# Designing a minibinder against an FCP1 homology domain-containing protein

The target was an FCP1 homology domain-containing protein.

Target sequence: MKPWTNTKIALDFDETYTVHPDMWNLIVPLMESHGCEVRFVTYRYENAPGNSDIRAAAEKLGIQIIFCNYFQKAQITAIHGWIPDIWIDDMPVLIPVQQQLEGIVQGIKRSDRVEEIQKMTSTLREAARKLNNISERLK

Starting binder sequence: SPEELARELARIAARMPNSPMRVTIVVDGLERRIDSDTSPAEIILAVIAALINARRARRGEPPLPFFRRR

Co-folded model of the target and the binder:
Amino acid sequence: MKPWTNTKIALDFDETYTVHPDMWNLIVPLMESHGCEVRFVTYRYENAPGNSDIRAAAEKLGIQIIFCNYFQKAQITAIHGWIPDIWIDDMPVLIPVQQQLEGIVQGIKRSDRVEEIQKMTSTLREAARKLNNISERLK
Amino acid sequence: SPEELARELARIAARMPNSPMRVTIVVDGLERRIDSDTSPAEIILAVIAALINARRARRGEPPLPFFRRR
């Protein structure tokens, strides 16, 4: 078994990978060769036309992309059943929701029922929309 | 060995040119913010520290003091 097996790394794309792509292109494959699993985790919409850059980078690195569609990253990764050990992100802003997100992650782990997960997801989407609206008014 | 990844990452860090970047690294609920005058070498060193703390958390060991609560 490789020494770093089960180490999950969530790597942001915009303003993180894109600032130093040559660095990440060196260290991501190296970490994966030792057993780490790296995925891009981005706020971007999955079906947006501007995703050719992140898809090309992910293909080059051989890693997956989690598109969060402007929902909270910890919530979306939990829904994907992939709980990162390490987050690398240029904008840690709005992790004031972190305590609520941690409660949601623990709720998902305790529930095997799809219906409960769908309810929680709908509630979180509505809360995120309200928070985004307030944030936009304060700009 | 687990140490070999850290050594390989450190060799890459030594080769990286300076370029400003802002990034936060979070591991086990603790964070380290790397601000605008930070080089890629500092980012790689923080990644090494995060890897170590992820492993220590899995083994039930206390984290290194590199990362702080938000």

All structures and binding effects described here were predicted by computation, not measured in a laboratory.

1. Two binder substitutions, valine 26 to glutamate and isoleucine 34 to histidine, were together predicted to be helpful. Val26, on the binder's first strand, had lain against the target's Trp87 and shared a backbone hydrogen bond with it. Glu26 kept the bond without the packing, while position 34 had no steady target contact in either form. These contacts did not explain the gain, but the variant became the baseline.

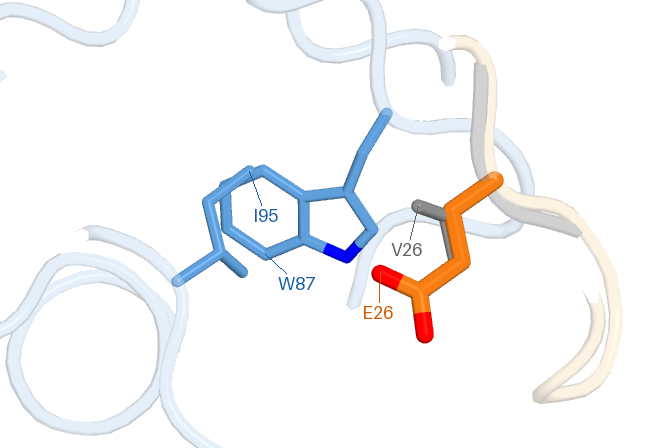
Valine 26 to glutamate near the target's Trp87 and Ile95, with the old side chain gray, the new one orange and target residues blue. Dashes in these pictures mark polar contacts in a single prediction; the text counts only contacts that most of the models share.

2. Changing isoleucine 43 to leucine and alanine 54 to glycine was predicted to be very harmful. In the baseline these second-helix residues rested on the target's Trp24 and Ile86, respectively; the variant could not be placed reliably on the target. Leucine branches differently from isoleucine and glycine tends to loosen helices, so either could have been responsible.

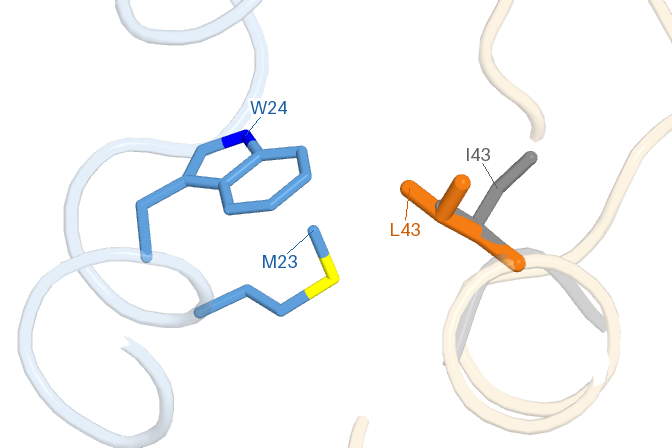
Isoleucine 43 to leucine, overlaid on the baseline pose beside the target's Met23 and Trp24.

3. Aspartate 28 to glutamine, in the loop after the first strand, was predicted to be harmful. Asp28 had grazed the target's Asp85, whereas Gln28 grazed Trp87. The binder shifted and its Val27 left the target's Ile86, suggesting that the longer side chain disturbed the neighboring strand. The baseline stood.

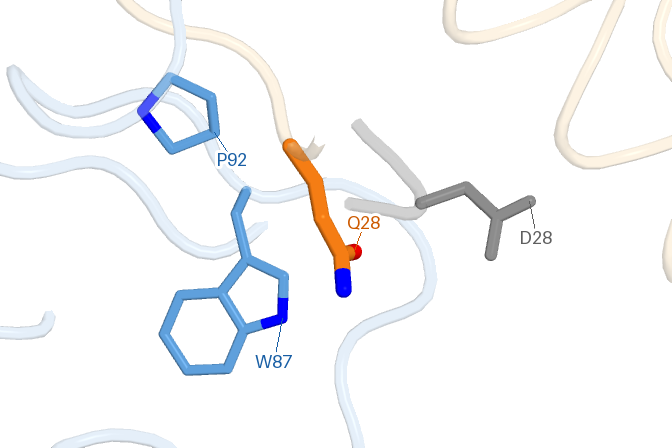
Aspartate 28 to glutamine, with the target's Trp87 and Pro92.

4. Glutamate 4 to aspartate, combined with glutamate 26 to aspartate, also had a harmful predicted effect. Both kept their charge but lost reach. In the first helix, Asp4 only brushed the target's His34, on which Glu4 had packed. Asp26 retained the backbone bond to the target's Trp87, but the binder moved and Val27 again lost its contact. Neither substitution could be blamed individually, and both were dropped.

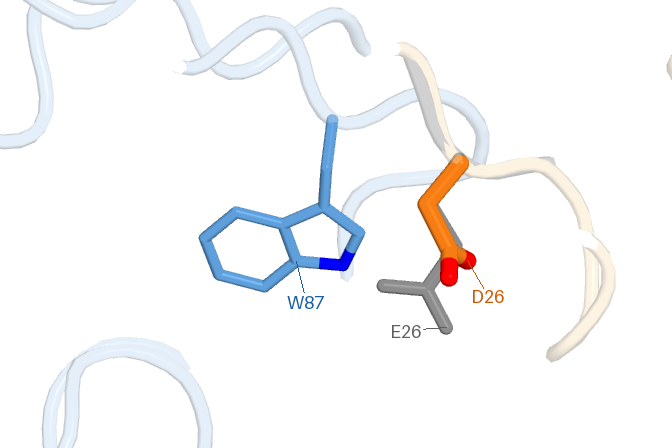
Glutamate 26 to aspartate beside the target's Trp87.

5. The pairing of isoleucine 12 to valine with proline 20 to histidine was predicted to be harmless, though no improvement. Val12, in the first helix, still covered the target's Leu26 and Ile27. The new loop histidine formed a backbone hydrogen bond to the target's His20, which proline had scarcely reached, and the binder's Ser19 bonded to that residue too. The extra bonds brought no net benefit, and the baseline was retained.

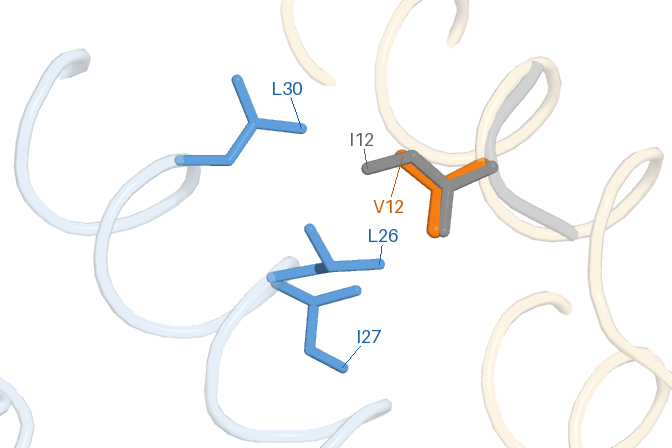
Isoleucine 12 to valine among the target's Leu26, Ile27 and Leu30.

6. Isoleucine 12 to glutamine, together with glutamate 26 to aspartate, was predicted to be harmful. Gln12 gave up the packing on the target's Leu26 and Ile27, merely skimming Leu26 and Leu30; a polar amide was probably a poor match for this hydrophobic patch. Asp26 kept its backbone bond and packed on the target's Trp87, but the binder shifted and its Val23 and Val27 lost the target's Ile88 and Ile86. Either substitution might have contributed, and neither was kept.

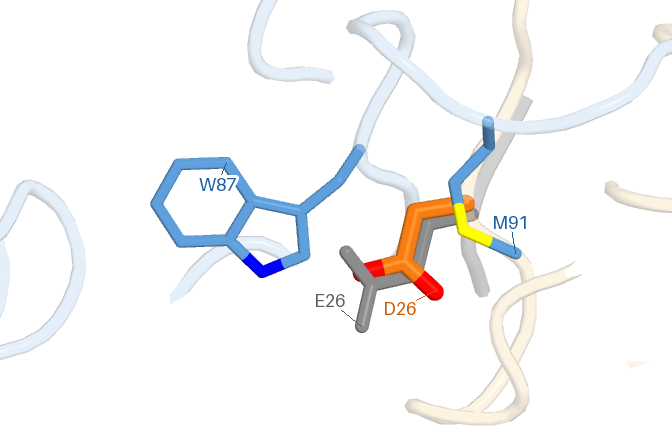
Glutamate 26 to aspartate, with the target's Trp87 and Met91.

7. For leucine 5 to glycine, the predicted effect was harmful. Leu5 had reached from the first helix into a cluster formed by the target's Trp4, Leu30, Met31 and His34. Glycine left only faint contact with Trp4 and His34, and the binder's Pro2 lost its backbone hydrogen bond to Trp4. The leucine, which stayed, appeared to anchor this end of the helix.

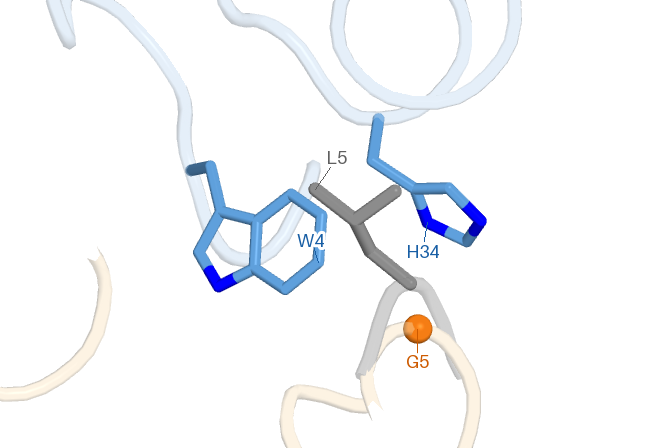
Leucine 5 to glycine near the target's Trp4 and His34.

8. Replacing alanine 54 with tyrosine was predicted to be harmful. The small alanine had sat on the target's Ile86, whereas the tyrosine lay against Trp4, Thr7 and Asp85 in a shifted pose. The ring was probably too large for the original site, and its wider reach did not compensate. Alanine was retained.

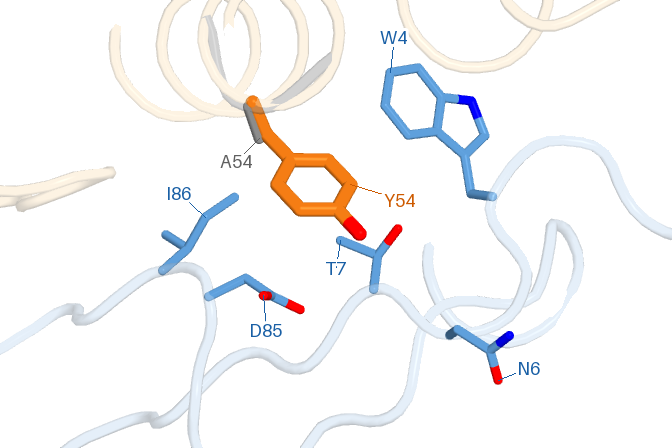
Alanine 54 to tyrosine amid the target's Trp4, Thr7, Asp85 and Ile86.

9. Glutamate 26 to phenylalanine gave a harmful prediction. The ring added packing on the target's Trp87 and Pro92 while the backbone bond persisted. As the binder shifted, its Glu31 and Glu42 formed salt bridges with the target's Arg113 and Arg125, but its Val27 came off Ile86. The original seating of the strand may have mattered more than these additions, and glutamate stayed.

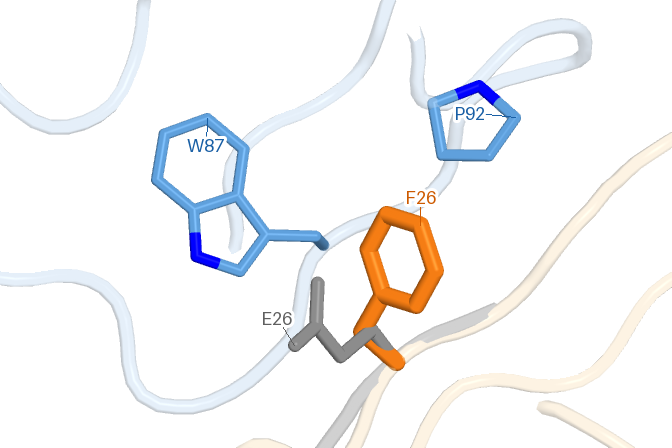
Glutamate 26 to phenylalanine beside the target's Trp87 and Pro92.

10. A variant carrying aspartate 28 to glutamate and arginine 33 to glutamine was predicted to be harmful. Where Asp28 had hardly met the target, Glu28 packed on its Asp85, bonded to that residue's backbone and hydrogen-bonded to Trp87. Position 33, on the second strand, stayed clear of the target. As with Gln28, lengthening the side chain coincided with Val27 leaving the target's Ile86, although a contribution from Gln33 could not be excluded. The baseline was unchanged.

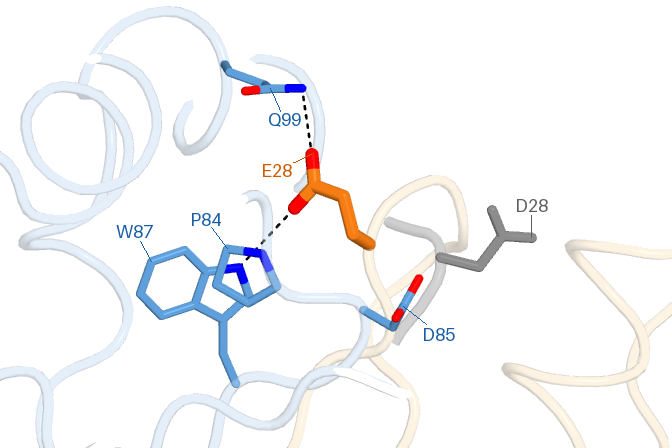
Aspartate 28 to glutamate, with the target's Asp85 and Trp87.

11. Alanine 50 to isoleucine was predicted to be severely harmful. Ala50, in the second helix, had packed on the target's Ile86, and with isoleucine no dependable complex emerged. Although both residues are hydrophobic, the site apparently lacked room for a branched side chain. The substitution was discarded.

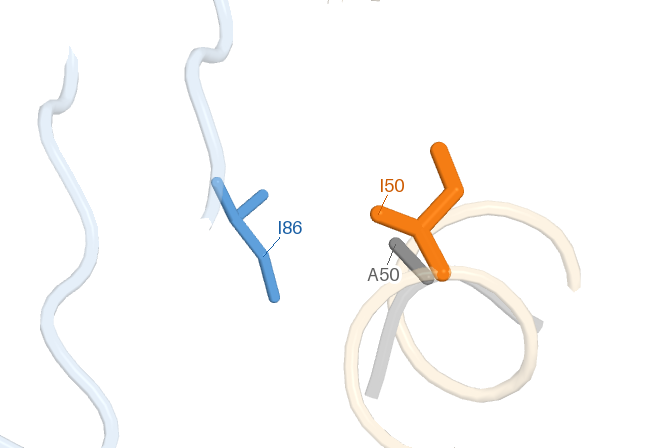
Alanine 50 to isoleucine, overlaid on the baseline pose next to the target's Ile86.

12. Valine 47 to phenylalanine and alanine 50 to proline were jointly predicted to be very harmful. Val47 had lightly touched the target's Met31 and Ile88, one helical turn from the Ala50 contact with Ile86. The variant's position on the target was uncertain. Phenylalanine could have crowded the interface, and proline, which lacks a backbone amide hydrogen, could have broken the helix. Neither was carried forward.

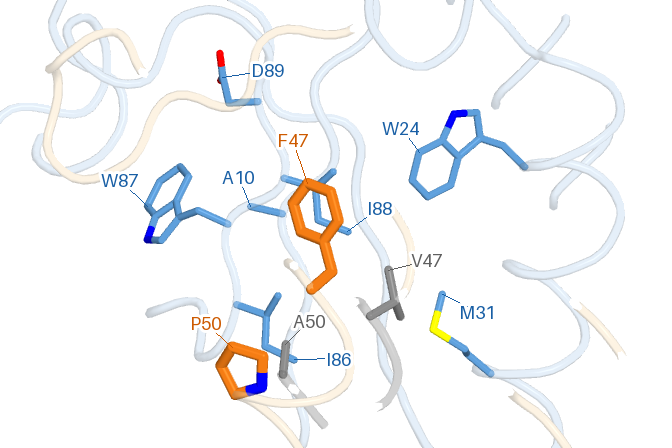
Valine 47 to phenylalanine and alanine 50 to proline, overlaid on the baseline pose near the target's Met31, Ile86 and Ile88.

13. At the binder's C terminus, arginine 70 to methionine was predicted to be harmful. Arg70 had only a marginal contact with the target's Ile95 in the baseline, and Met70 had no steady partner. The pose shifted, bringing the binder's Leu45 and Phe66 onto the target's Ala128 and Leu124. The contacts offered no clear reason for the decline, and arginine remained.

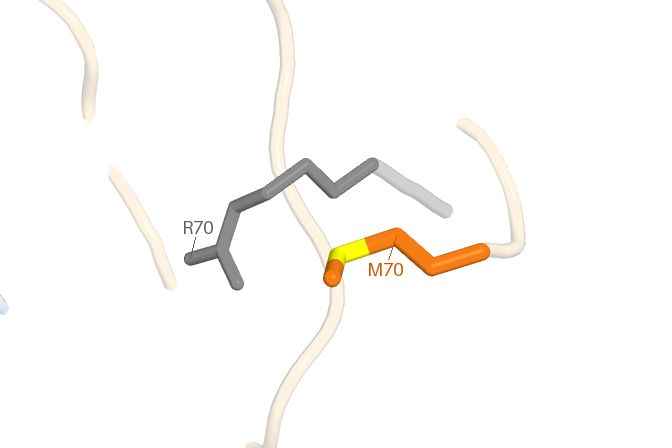
Arginine 70 to methionine, with no target residue close enough to be drawn.

14. Leucine 51 to lysine was predicted to do great harm. From the second helix, Leu51 had spanned the target's Trp4 and Ile86; with lysine, the model found no convincing binding position. Losing the leucine's fit and burying a charge between these hydrophobic groups were likely costs. The baseline held.

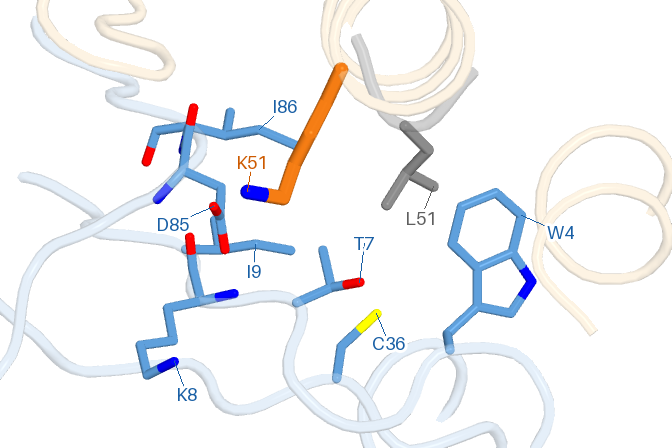
Leucine 51 to lysine, overlaid on the baseline pose near the target's Trp4, Ile9 and Ile86.

15. When leucine 5 to methionine accompanied valine 27 to tyrosine, the predicted result was harmful. Met5 kept the target's Trp4, Met31 and His34 but missed Leu30. Tyr27 only brushed the target's Asp85 and Ile86, replacing the valine's packing on Ile86. The binder's Pro2 also lost its backbone bond, and its Ala54 lost its packing. Either replacement may have fitted poorly, and both were set aside.

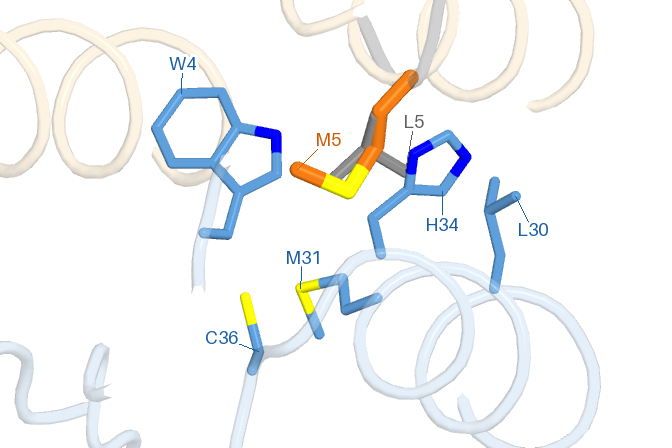
Leucine 5 to methionine among the target's Trp4, Leu30, Met31 and His34.

16. Proline 2 to isoleucine with leucine 51 to alanine was predicted to be highly harmful. Pro2 had packed on the target's Pro3 and Trp4, and Leu51 on Trp4 and Ile86, so both substitutions altered the surroundings of one tryptophan. No reliable arrangement of the complex resulted. This agreed with the need for leucine suggested by Lys51, though Ile2 might have shared the blame. The baseline was kept.

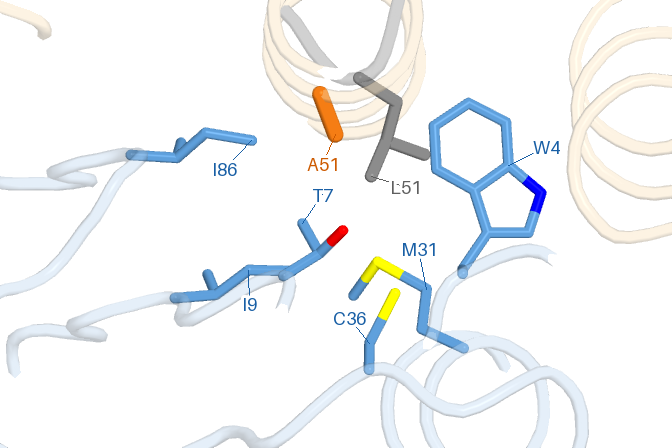
Leucine 51 to alanine, overlaid on the baseline pose near the target's Trp4, Met31 and Ile86.

17. Isoleucine 43 to valine was predicted to be helpful. Val43 still packed on the target's Trp24, while the binder shifted and its loop residue Met21 moved from the target's Thr16 and Val19 onto Met23. Valine keeps isoleucine's branch near the backbone, which the earlier leucine lacked, and its smaller size may have let the binder settle better. This variant became the baseline.

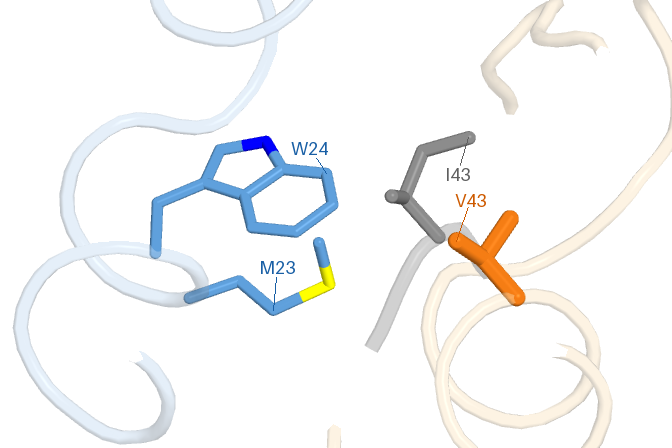
Isoleucine 43 to valine beside the target's Met23 and Trp24.

18. Glutamate 4 to alanine plus serine 36 to aspartate produced a helpful predicted change. Ala4 barely reached the target's His34, where Glu4 had packed, and loop position 36 had no steady target contact before or after. The pose adjusted, and the binder's Arg58 gained packing on the target's Asn6. Unlike the earlier aspartate at position 4, alanine favors helices, which may have helped, but the two substitutions were not separated. Both entered the baseline.

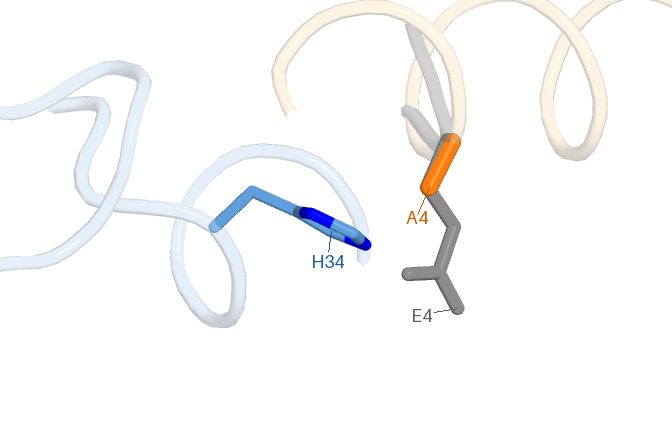
Glutamate 4 to alanine near the target's His34.

19. Alanine 57 to valine and leucine 64 to proline were predicted to be very harmful in combination. Position 57, in the second helix, had no steady target contact either way, and Pro64, in the tail, lost only a light touch on the target's Leu124. The binder nevertheless shifted and Val27 left the target's Ile86. These modest changes did not account for so large a decline, and the variant was rejected.

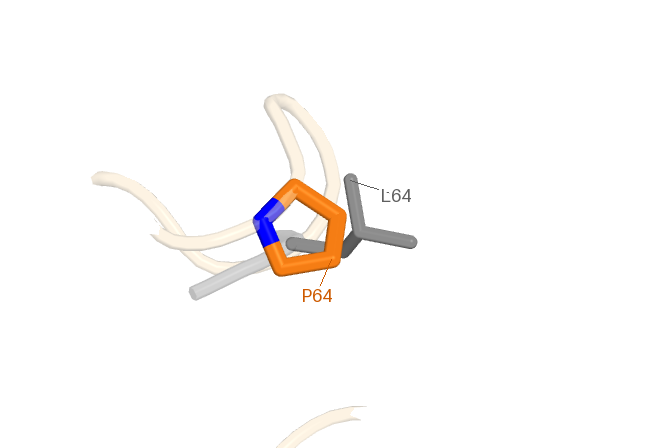
Leucine 64 to proline, with no target residue close enough to be drawn.

The best design was variant 18, which carried Ala4, Glu26, His34, Asp36 and Val43. It had a confidently modelled interface and was predicted to be far better than the starting binder.

Final binder sequence: SPEALARELARIAARMPNSPMRVTIEVDGLERRHDDDTSPAEVILAVIAALINARRARRGEPPLPFFRRR

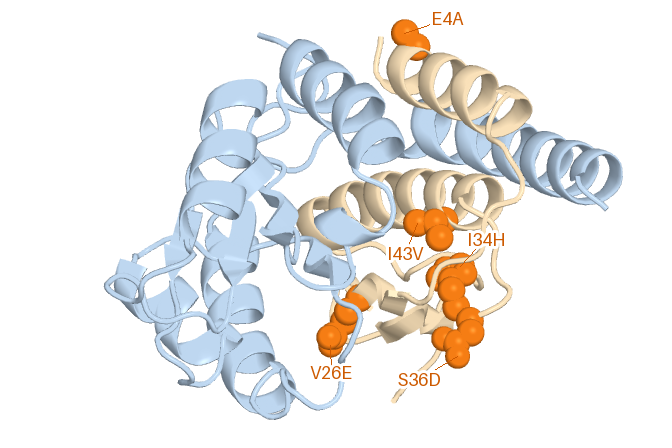
The final complex, with the target pale blue, the binder pale orange and the side chains that differ from the start shown as orange spheres.

The predictions favored a binder that paired a strand with the target and packed closely fitting hydrophobic side chains beside it. Binder positions 24 and 26 supplied backbone hydrogen bonds to the target's Asp89 and Trp87, while Val23, Ile25 and Val27 covered its Ile88 and Ile86. Glutamate was preferred to phenylalanine at position 26, and loss of the Val27 contact recurred in poorer variants.

In the binder's first helix, the predictions favored leucine at position 5, against the target's Trp4, Leu30, Met31 and His34, and an aliphatic residue at position 12. In the second helix, they favored valine at 43 against the target's Trp24, leucine at 51 between Trp4 and Ile86, and small alanines at 50 and 54 over Ile86. The binder's Arg55 and Arg58 added hydrogen bonds to the backbone near the target's N terminus, although neither was varied.

The changes to avoid, according to the predictions, were added bulk at binder positions 50 and 54, charge at 51, removal of the side chain at 5, and longer side chains at 28. New contacts were no assurance of improvement when they came at the expense of the existing fit.